Engineer: What surface does this antibody Fv cover on its target, a glycosyltransferase family 2 protein from Enterobacterales?

The target sequence is MDELKYPLVSIIMPAYNSQYTIKDTIQSVLKQTYPNWELLITDDLSSDSTPKIIKKFAAQDPRIKLYSNPLNSGASVSRNNSLKNANGEFIA

The starting design is VH: EVKLQESGPGLVAPSQSLSITCTVSGFSLTSYAVNWVRQPPGKGLEWLGMIWWDGDTYYNSALKSRLSISKDNSKSQVFLKMNSLQTDDTARYYCARTAEPKIPIDMLYWGQGTSVTVSS VL: DIELTQSPASLAVSLGQRATISCRASKSSPFTGGLLVFWYQQKPGQPPKLLIYLVSFQVSGVPDRFWGSGSGTDFTLNIHPVEEEDAATYYCQHRHGYIVTFGAGTKLEIK

Computed backbone of the complex, before any changes:
């Protein structure tokens, strides 16, 4: 039964050395008119402030989740790590 | 069908401990968070805490020193323990489940609550 | 911790008119805008019923005459037109991270 009218969507996002853009990218998700989502971000061992910025968002909105690769592994591995943790009926 | 049902002692003496069990059915405690909320007679709702699907617990900071929330996933039970009861802990105690798996879209399914009176 | 100030404490509205209930948070979420806001209806002898989730989205089966709005620190629940069955107490609720806070409630009466 869909009591919320909107199936859960898992948004998969790789991140690497994006300190100047990641805030705007996350805010664009927060501004979506579709309400029922989770944002799964895998940081590919960034050397800049990228994971720190993501952690601030995740602390305030638990729909935003941060995962980390142990070694820099590229976008495909980061997307796969986010996919492993997805709970939505749809992936975007 | 999602159901939550609270079971508690009814009457408790001051300074004693409260134990309430929330028995759930129609969903897995490994997939959803459960909140505890109380309501004194004629007053508003007060959030007590939450047990997350992974077992992590979070508490109302004003009550944290007296609260313990735990669960048994295999028995489909969530437990609330509150120590050092006083008369102003008299309330109806509810458990309530989040709407979605593993994200905190609050609080779609509620039990009917159990009344607890703290009196000598 | 975030405090929620809900106003008015009680409200009497004629059938067919608009009821507006306000909820103000003591802090904003500078990154997220505080969008984890929920509204509940409670009638005597019943548990609370979730009406509105995430500021403005109705739970299935909730009539369109209930609608929420707001951003930052200021949120409202509107009921228009008010019907007799809407007599109840209404609570706003905010989630900041893993911590939940309820407003004190607004009792709506039909005059």
């Amino acid at each position: 039964m869909d009591e919320l009218k909107y199936p859960l969507v898992s948004i998969i996002m790789p991140a690497y050395n994006s300190q100047y853009t990641i805030k705007d990218t996350i805010q664009s998700v927060l501004k979506q008119t579709y309400p029922n989502w989770e944002l799964l971000i895998t940081d590919d061992l960034s050397s800049d402030s990228t994971p720190k910025i993501i952690k601030k968002f995740a602390a305030q909105d638990p729909r935003i989740k941060l995962y980390s690769n142990p070694l820099n592994s590229g976008a495909s591995v980061s997307r796969n790590n986010s996919l492993k943790n997805a709970n939505g009926e749809f992936i975007a | 069908e999602v159901k939550l049902q609270e079971s508690g002692p009814g009457l408790v003496a001051p300074s004693q401990s409260l134990s309430i069990t929330c028995t759930v059915s129609g969903f897995s405690l490994t997939s959803y968070a459960v909140n505890w909320v109380r309501q004194p007679p004629g007053k508003g709702l007060e959030w007590l805490g939450m047990i997350w699907w992974d077992g992590d617990t979070y508490y109302n900071s004003a009550l944290k020193s007296r609260l313990s929330i735990s669960k048994d996933n295999s028995k489909s039970q969530v437990f609330l323990k509150m120590n050092s009861l006083q008369t102003d802990d008299t309330a109806r105690y509810y458990c309530a489940r989040t709407a979605e798996p593993k994200i905190p879209i609050d609080m779609l399914y509620w039990g009917q609550g159990t009344s607890v009176t703290v009196s000598s | 911790d975030i405090e929620l100030t809900q106003s008015p404490a009680s409200l009497a509205v004629s059938l067919g008119q608009r009821a507006t209930i306000s909820c103000r948070a003591s802090k904003s979420s500078p990154f997220t805008g505080g969008l984890l806001v929920f509204w509940y209806q409670q009638k005597p002898g019943q548990p609370p019923k979730l009406l509105i989730y995430l500021v403005s989205f109705q739970v299935s089966g909730v009539p369109d005459r209930f609608w929420g709005s707001g951003s930052g620190t200021d949120f409202t629940l509107n009921i228009h037109p008010v019907e007799e069955e809407d007599a109840a107490t209404y609570y706003c609720q905010h989630r900041h991270g893993y911590i939940v806070t309820f407003g004190a409630g607004t009792k709506l009466e039909i005059k």

Analyst: It covers the N-terminal stretch, the loop around Pro35, and a helix end and loop running from Lys56 to Lys65. H: and L: mark the antibody's heavy and light chains, target residues have no prefix, and numbering is sequential along each chain. All structures and effects on binding here are computational predictions, not measurements.

Engineer: What does H:Tyr109 to Lys do?

Analyst: It is predicted to weaken binding. The tyrosine, in CDR-H3, only grazes Glu3. Lysine might seem a good partner for that acid, but the variant has no reliable pose, so the contacts leave the loss unexplained.

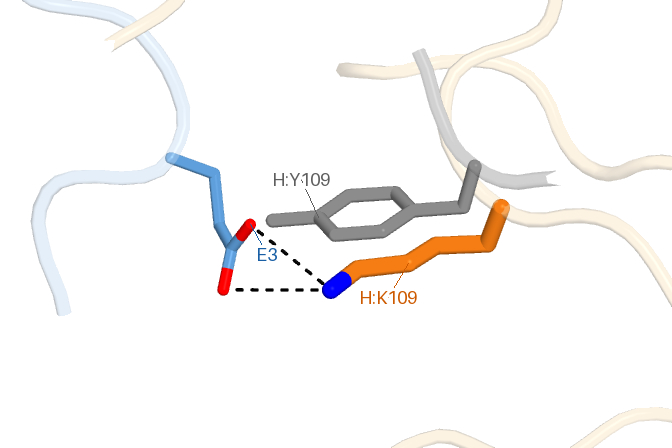
H:Tyr109 to Lys near Glu3, with the old side chain gray, the new one orange and target residues blue. The close-ups each come from a single predicted structure, whose polar contacts are dashed; only those that persist from model to model count as bonds in the text.

Engineer: How about L:Tyr53 to Leu with L:Val59 to Glu?

Analyst: The pair comes out far behind the starting design in the prediction. The framework tyrosine rests against Leu4 and Pro35, while the CDR-L2 valine brushes Glu3, Leu4 and Lys5. Losing the ring or placing an acid near Glu3 could each hurt, but the new pose is too uncertain to say.

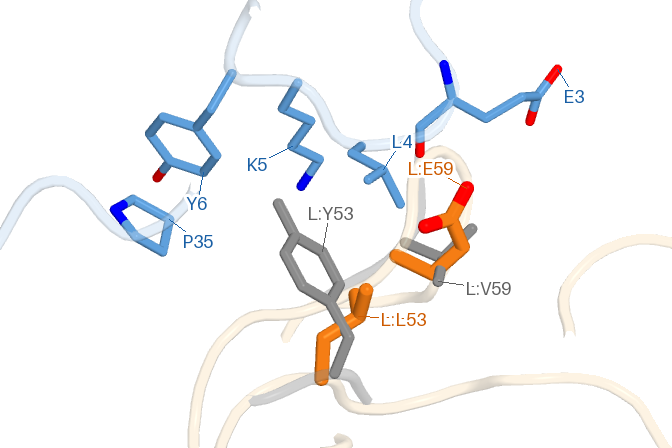
L:Tyr53 to Leu and L:Val59 to Glu, overlaid on the earlier pose, with Glu3, Leu4, Lys5, Tyr6 and Pro35.

Engineer: And H:Glu100 to Arg?

Analyst: Predicted binding is about the same, so the starting design stays. This CDR-H3 glutamate lies against Leu4 and hydrogen-bonds to Asn36. Arginine still touches both, reaches Leu8, forms a salt bridge with Asp2 and bonds to the Tyr6 backbone. However, the Asn36 hydrogen bond goes, as does one from L:Ser60 to the Asp2 backbone, so gains and losses may cancel.

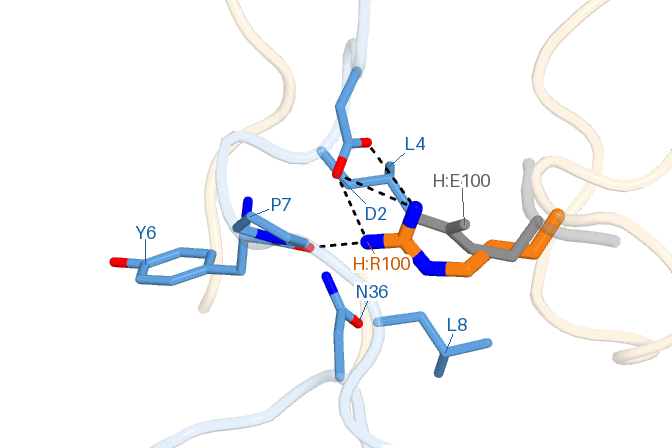
H:Glu100 to Arg with Asp2, Leu4, Tyr6, Leu8 and Asn36.

Engineer: What happens with L:Leu54 to Gln and L:Phe57 to Ala?

Analyst: That variant underperforms badly in silico and cannot be placed with confidence. Both original CDR-L2 residues cover Pro35, and the phenylalanine also meets Tyr6. Making one polar and the other small probably strips the cover from a hydrophobic patch, though their effects cannot be separated.

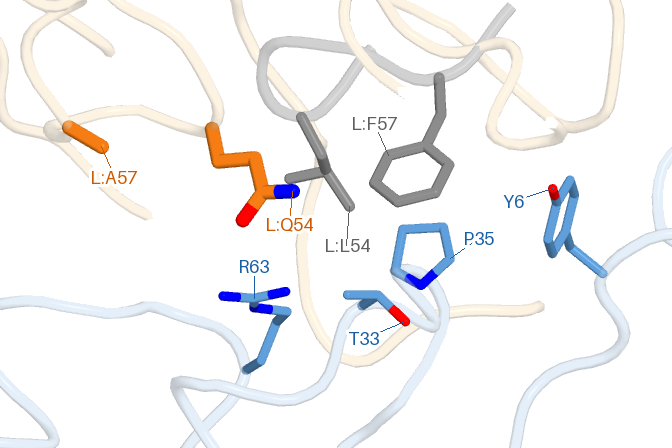
L:Leu54 to Gln and L:Phe57 to Ala with Tyr6, Thr33, Pro35 and Arg63.

Engineer: What about L:Leu35 to Lys with L:Leu54 to Val?

Analyst: Together they are predicted to strengthen binding, and this becomes the running best. Valine keeps a nonpolar contact with Pro35. In CDR-L1, the leucine only skims Leu30, and lysine also skims Lys31 and Gln32. Meanwhile H:Glu100 loses Leu4 and H:Lys102 loses Asn87. These contacts do not explain the gain, and neither mutation can claim it alone.

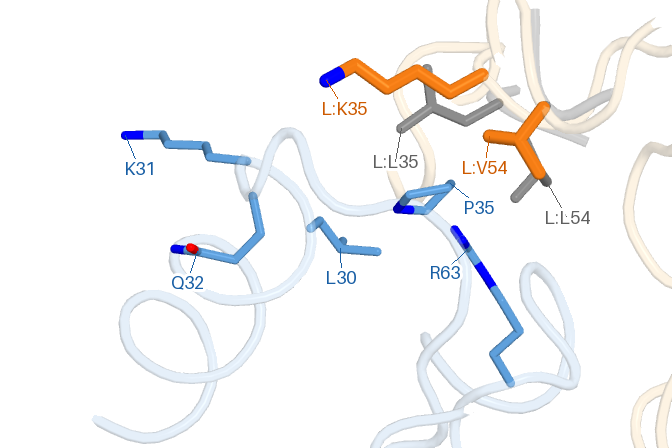
L:Leu35 to Lys and L:Leu54 to Val with Leu30, Lys31, Gln32, Pro35 and Arg63.

Engineer: On that background, how does L:His96 to Tyr fare?

Analyst: It comes out level in the prediction and is not kept. The CDR-L3 histidine hydrogen-bonds to Gln60, which tyrosine hardly reaches. L:Ser29 gains contact with Gln60, perhaps compensating.

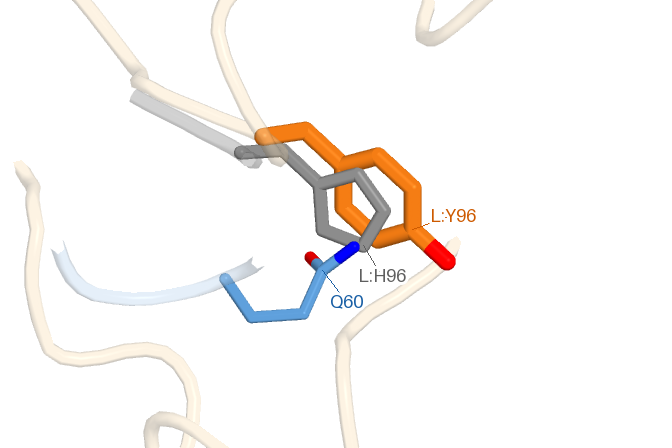
L:His96 to Tyr beside Gln60.

Engineer: And H:Tyr109 to Ala, L:Tyr53 to Ile and L:Tyr98 to Phe together?

Analyst: They are predicted to weaken binding greatly, leaving no dependable pose. In the running best, H:Tyr109 lies against Asp2 and bonds to its backbone, L:Tyr53 contacts Leu4, and L:Tyr98 in CDR-L3 is just within reach of Ala58 and Ala59. Removing the rings beside the target's N-terminus is a plausible cause, consistent with the earlier losses at those positions.

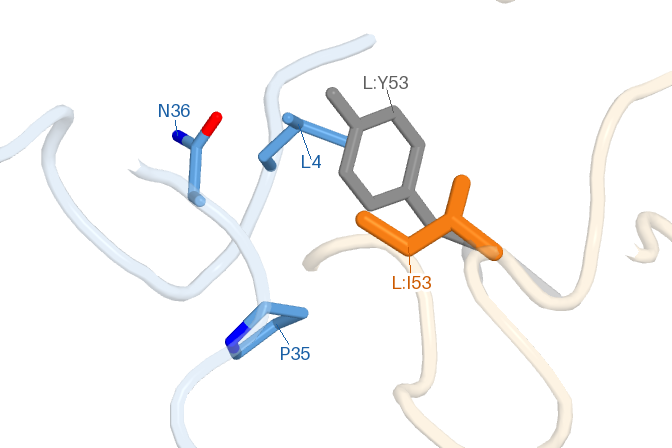
L:Tyr53 to Ile, overlaid on the earlier pose, with Leu4, Pro35 and Asn36.

Engineer: What of H:Glu100 to Gln, L:Val54 back to Leu, and L:Phe57 to Leu?

Analyst: This trial outperforms the running best in silico and replaces it. Glutamine keeps the Asn36 hydrogen bond and adds contact with Leu4 and Leu8, where a neutral amide may be easier to bury than an acid. L:Leu54 spans Pro35 and Asn36, while L:Leu57 keeps Tyr6 and Pro35 but gives up Thr33. Elsewhere, H:Ile103 gains Glu38, L:Leu36 gains Arg63, and L:Lys35 bonds to the Gln32 backbone. The credit belongs to the set.

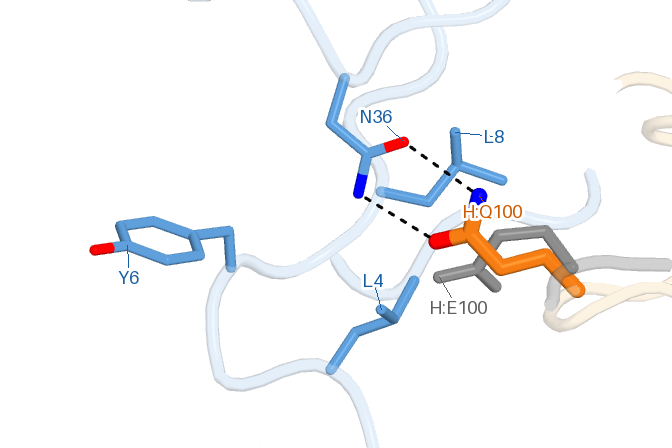
H:Glu100 to Gln with Leu4, Tyr6, Leu8 and Asn36.

Engineer: How do H:Tyr109 to Gln, L:Ser60 to Pro and L:Gly97 to Tyr do?

Analyst: They come out behind in the prediction. Glutamine keeps a hydrogen bond to Glu3 but loses the ring's packing and a bond to the Met1 backbone. The CDR-L2 serine bonds to the backbones of Glu3 and Lys5, whereas proline, lacking both an amide hydrogen and a hydroxyl, merely leans on that stretch. In CDR-L3, tyrosine touches Gln60 without glycine's backbone bond to it. The lost bonds may outweigh a new salt bridge between H:Arg97 and Glu3.

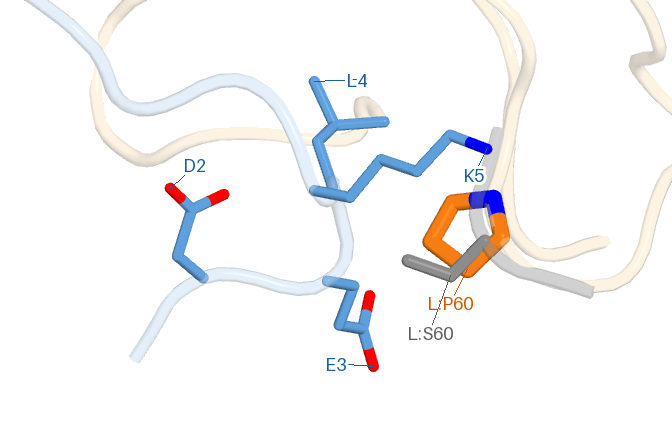
L:Ser60 to Pro with Asp2, Glu3, Leu4 and Lys5.

Engineer: What does H:Lys102 to Gly do alone?

Analyst: It underperforms in silico. This CDR-H3 position makes a backbone hydrogen bond to Lys65, which survives. Elsewhere, L:Lys35 gains Pro35 and L:Tyr98 loses Ala59, which explains little. Glycine may make the loop too flexible.

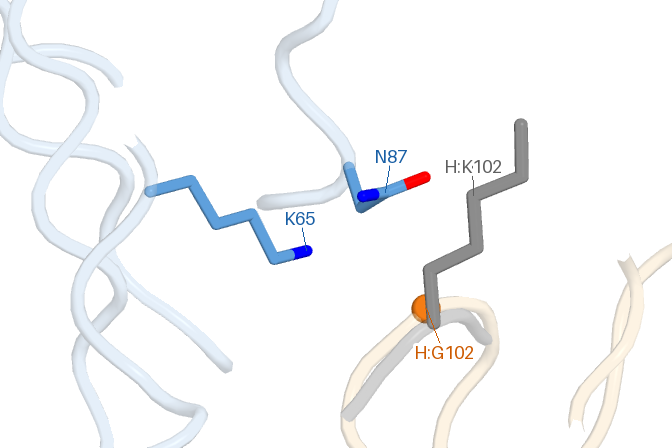
H:Lys102 to Gly with Lys65 and Asn87.

Engineer: And L:Leu54 to Phe?

Analyst: It is predicted to weaken binding. The ring keeps leucine's contacts with Pro35 and Asn36 and reaches Arg63, while L:Tyr53 gains Tyr6. But H:Ile105 loses Pro62 and L:Leu36 loses Asp61, suggesting that the extra bulk shifts neighbouring loops.

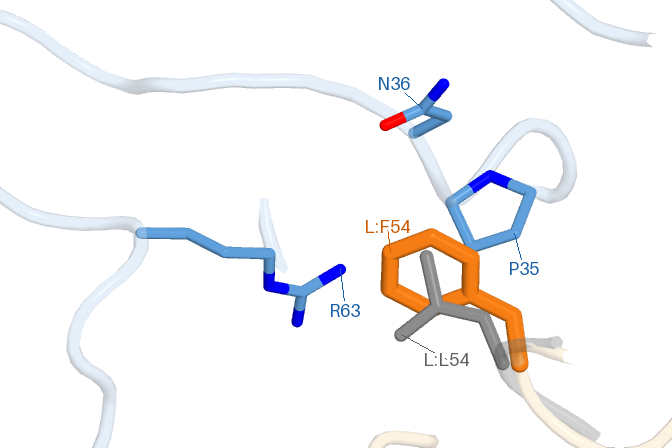
L:Leu54 to Phe with Pro35, Asn36 and Arg63.

Engineer: What about L:Thr32 to Ser with L:Leu54 to Ser?

Analyst: The pair falls far behind in the prediction, with no trustworthy pose. The CDR-L1 threonine sits against Gln60, and the leucine covers Pro35 and Asn36. As with the earlier glutamine, a polar residue at L:54 probably suits Pro35 poorly, though both trials include another mutation.

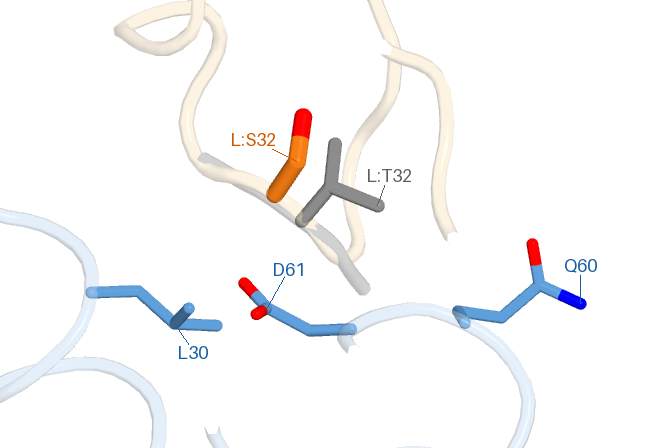
L:Thr32 to Ser with Leu30, Gln60 and Asp61.

Engineer: How does L:Leu57 to Met compare?

Analyst: Predicted binding is essentially unchanged, so leucine stays. Methionine keeps Tyr6 and Pro35 and adds Asn36. L:Gln58 and L:Asp64 engage Lys5, while L:Ser60 loses its bond to that residue's backbone. The position appears to accept several sizeable hydrophobic side chains.

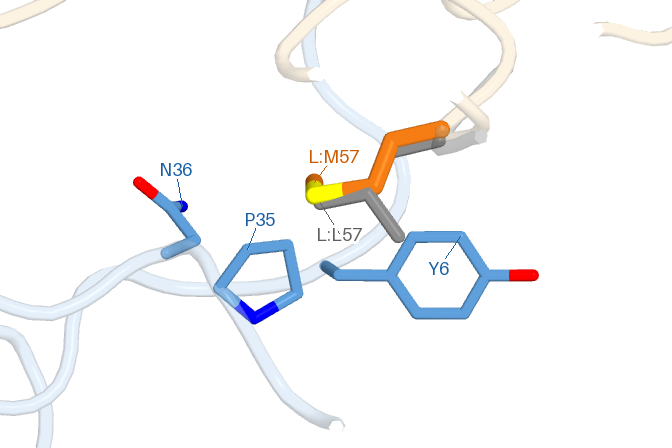
L:Leu57 to Met with Tyr6, Pro35 and Asn36.

Engineer: And L:Gly33 to Asp?

Analyst: It comes out ahead in the prediction and becomes the running best. The CDR-L1 glycine scarcely meets Leu30, whereas aspartate sits against it and forms a salt bridge with Arg63. L:Thr32 also gains a hydrogen bond to Asp61, and L:Lys35 reaches Pro35. These gains seem to outweigh the nearby like charge of Asp61 and lost contacts with Ala59, Gln60 and Pro62.

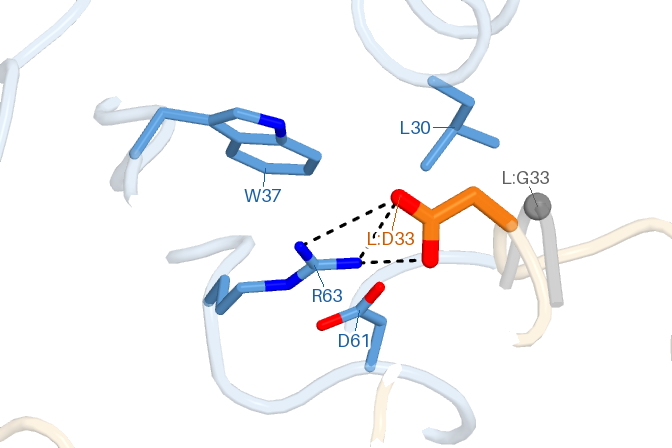
L:Gly33 to Asp with Leu30, Trp37, Asp61 and Arg63.

Engineer: What about H:Pro101 to Val with L:Phe31 to Ser?

Analyst: That combination underperforms in silico. In CDR-H3, proline and valine alike only graze Asn87. The CDR-L1 phenylalanine lies across Lys56, Phe57 and Gln60, and serine retains only Gln60. H:Tyr109 also loses its packing against Glu3, and L:Thr32 its bond to Asp61. The missing ring is a likely cause, although losing proline's rigidity could contribute.

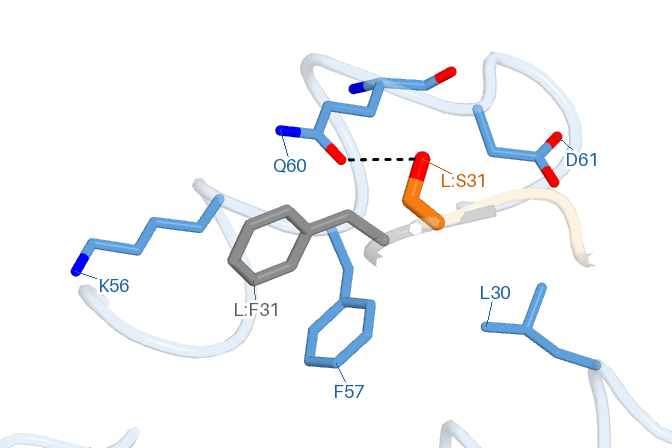
L:Phe31 to Ser with Leu30, Lys56, Phe57, Gln60 and Asp61.

Engineer: Which design is best overall?

Analyst: The one carrying H:Glu100 to Gln, L:Gly33 to Asp, L:Leu35 to Lys and L:Phe57 to Leu. It comes out far ahead of the start in the prediction, with moderate confidence in its interface.

Its sequence is VH: EVKLQESGPGLVAPSQSLSITCTVSGFSLTSYAVNWVRQPPGKGLEWLGMIWWDGDTYYNSALKSRLSISKDNSKSQVFLKMNSLQTDDTARYYCARTAQPKIPIDMLYWGQGTSVTVSS VL: DIELTQSPASLAVSLGQRATISCRASKSSPFTDGKLVFWYQQKPGQPPKLLIYLVSLQVSGVPDRFWGSGSGTDFTLNIHPVEEEDAATYYCQHRHGYIVTFGAGTKLEIK

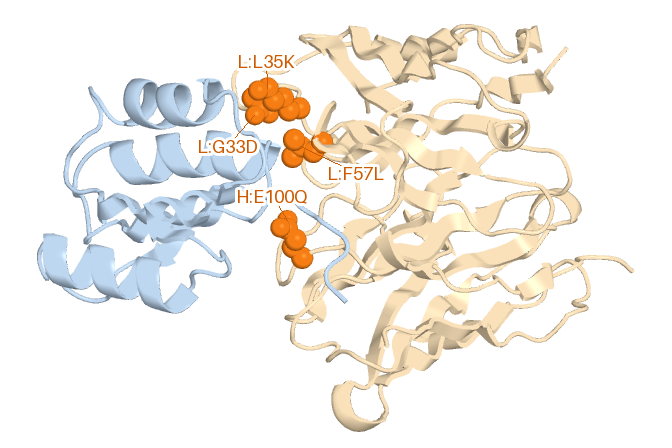
The whole final complex, with the target pale blue, the binder pale orange and side chains that differ from the start as orange spheres.

Engineer: So what does this target want from a binder?

Analyst: The predictions favor hydrophobic cover over Pro35 and Tyr6, with a medium aliphatic residue at L:54 and leucine or methionine at L:57. They favor an acid at L:33 facing Arg63. Along the N-terminus, they favor keeping the rings of L:Tyr53 and H:Tyr109, plus L:Ser60 for its hydrogen bonds. H:Gln100 bonding to Asn36, L:Lys35 bonding to the backbone near Gln32, L:Phe31 on the helix and L:Gly97 at Gln60 also fit, though their support comes from combined mutations.

The predictions argue against phenylalanine at L:54, glycine at H:102 and lysine at H:109. Less directly, they disfavor polar residues at L:54, alanine at L:57 and proline at L:60, especially where a mutation gives up hydrophobic cover or a bond to the target's backbone.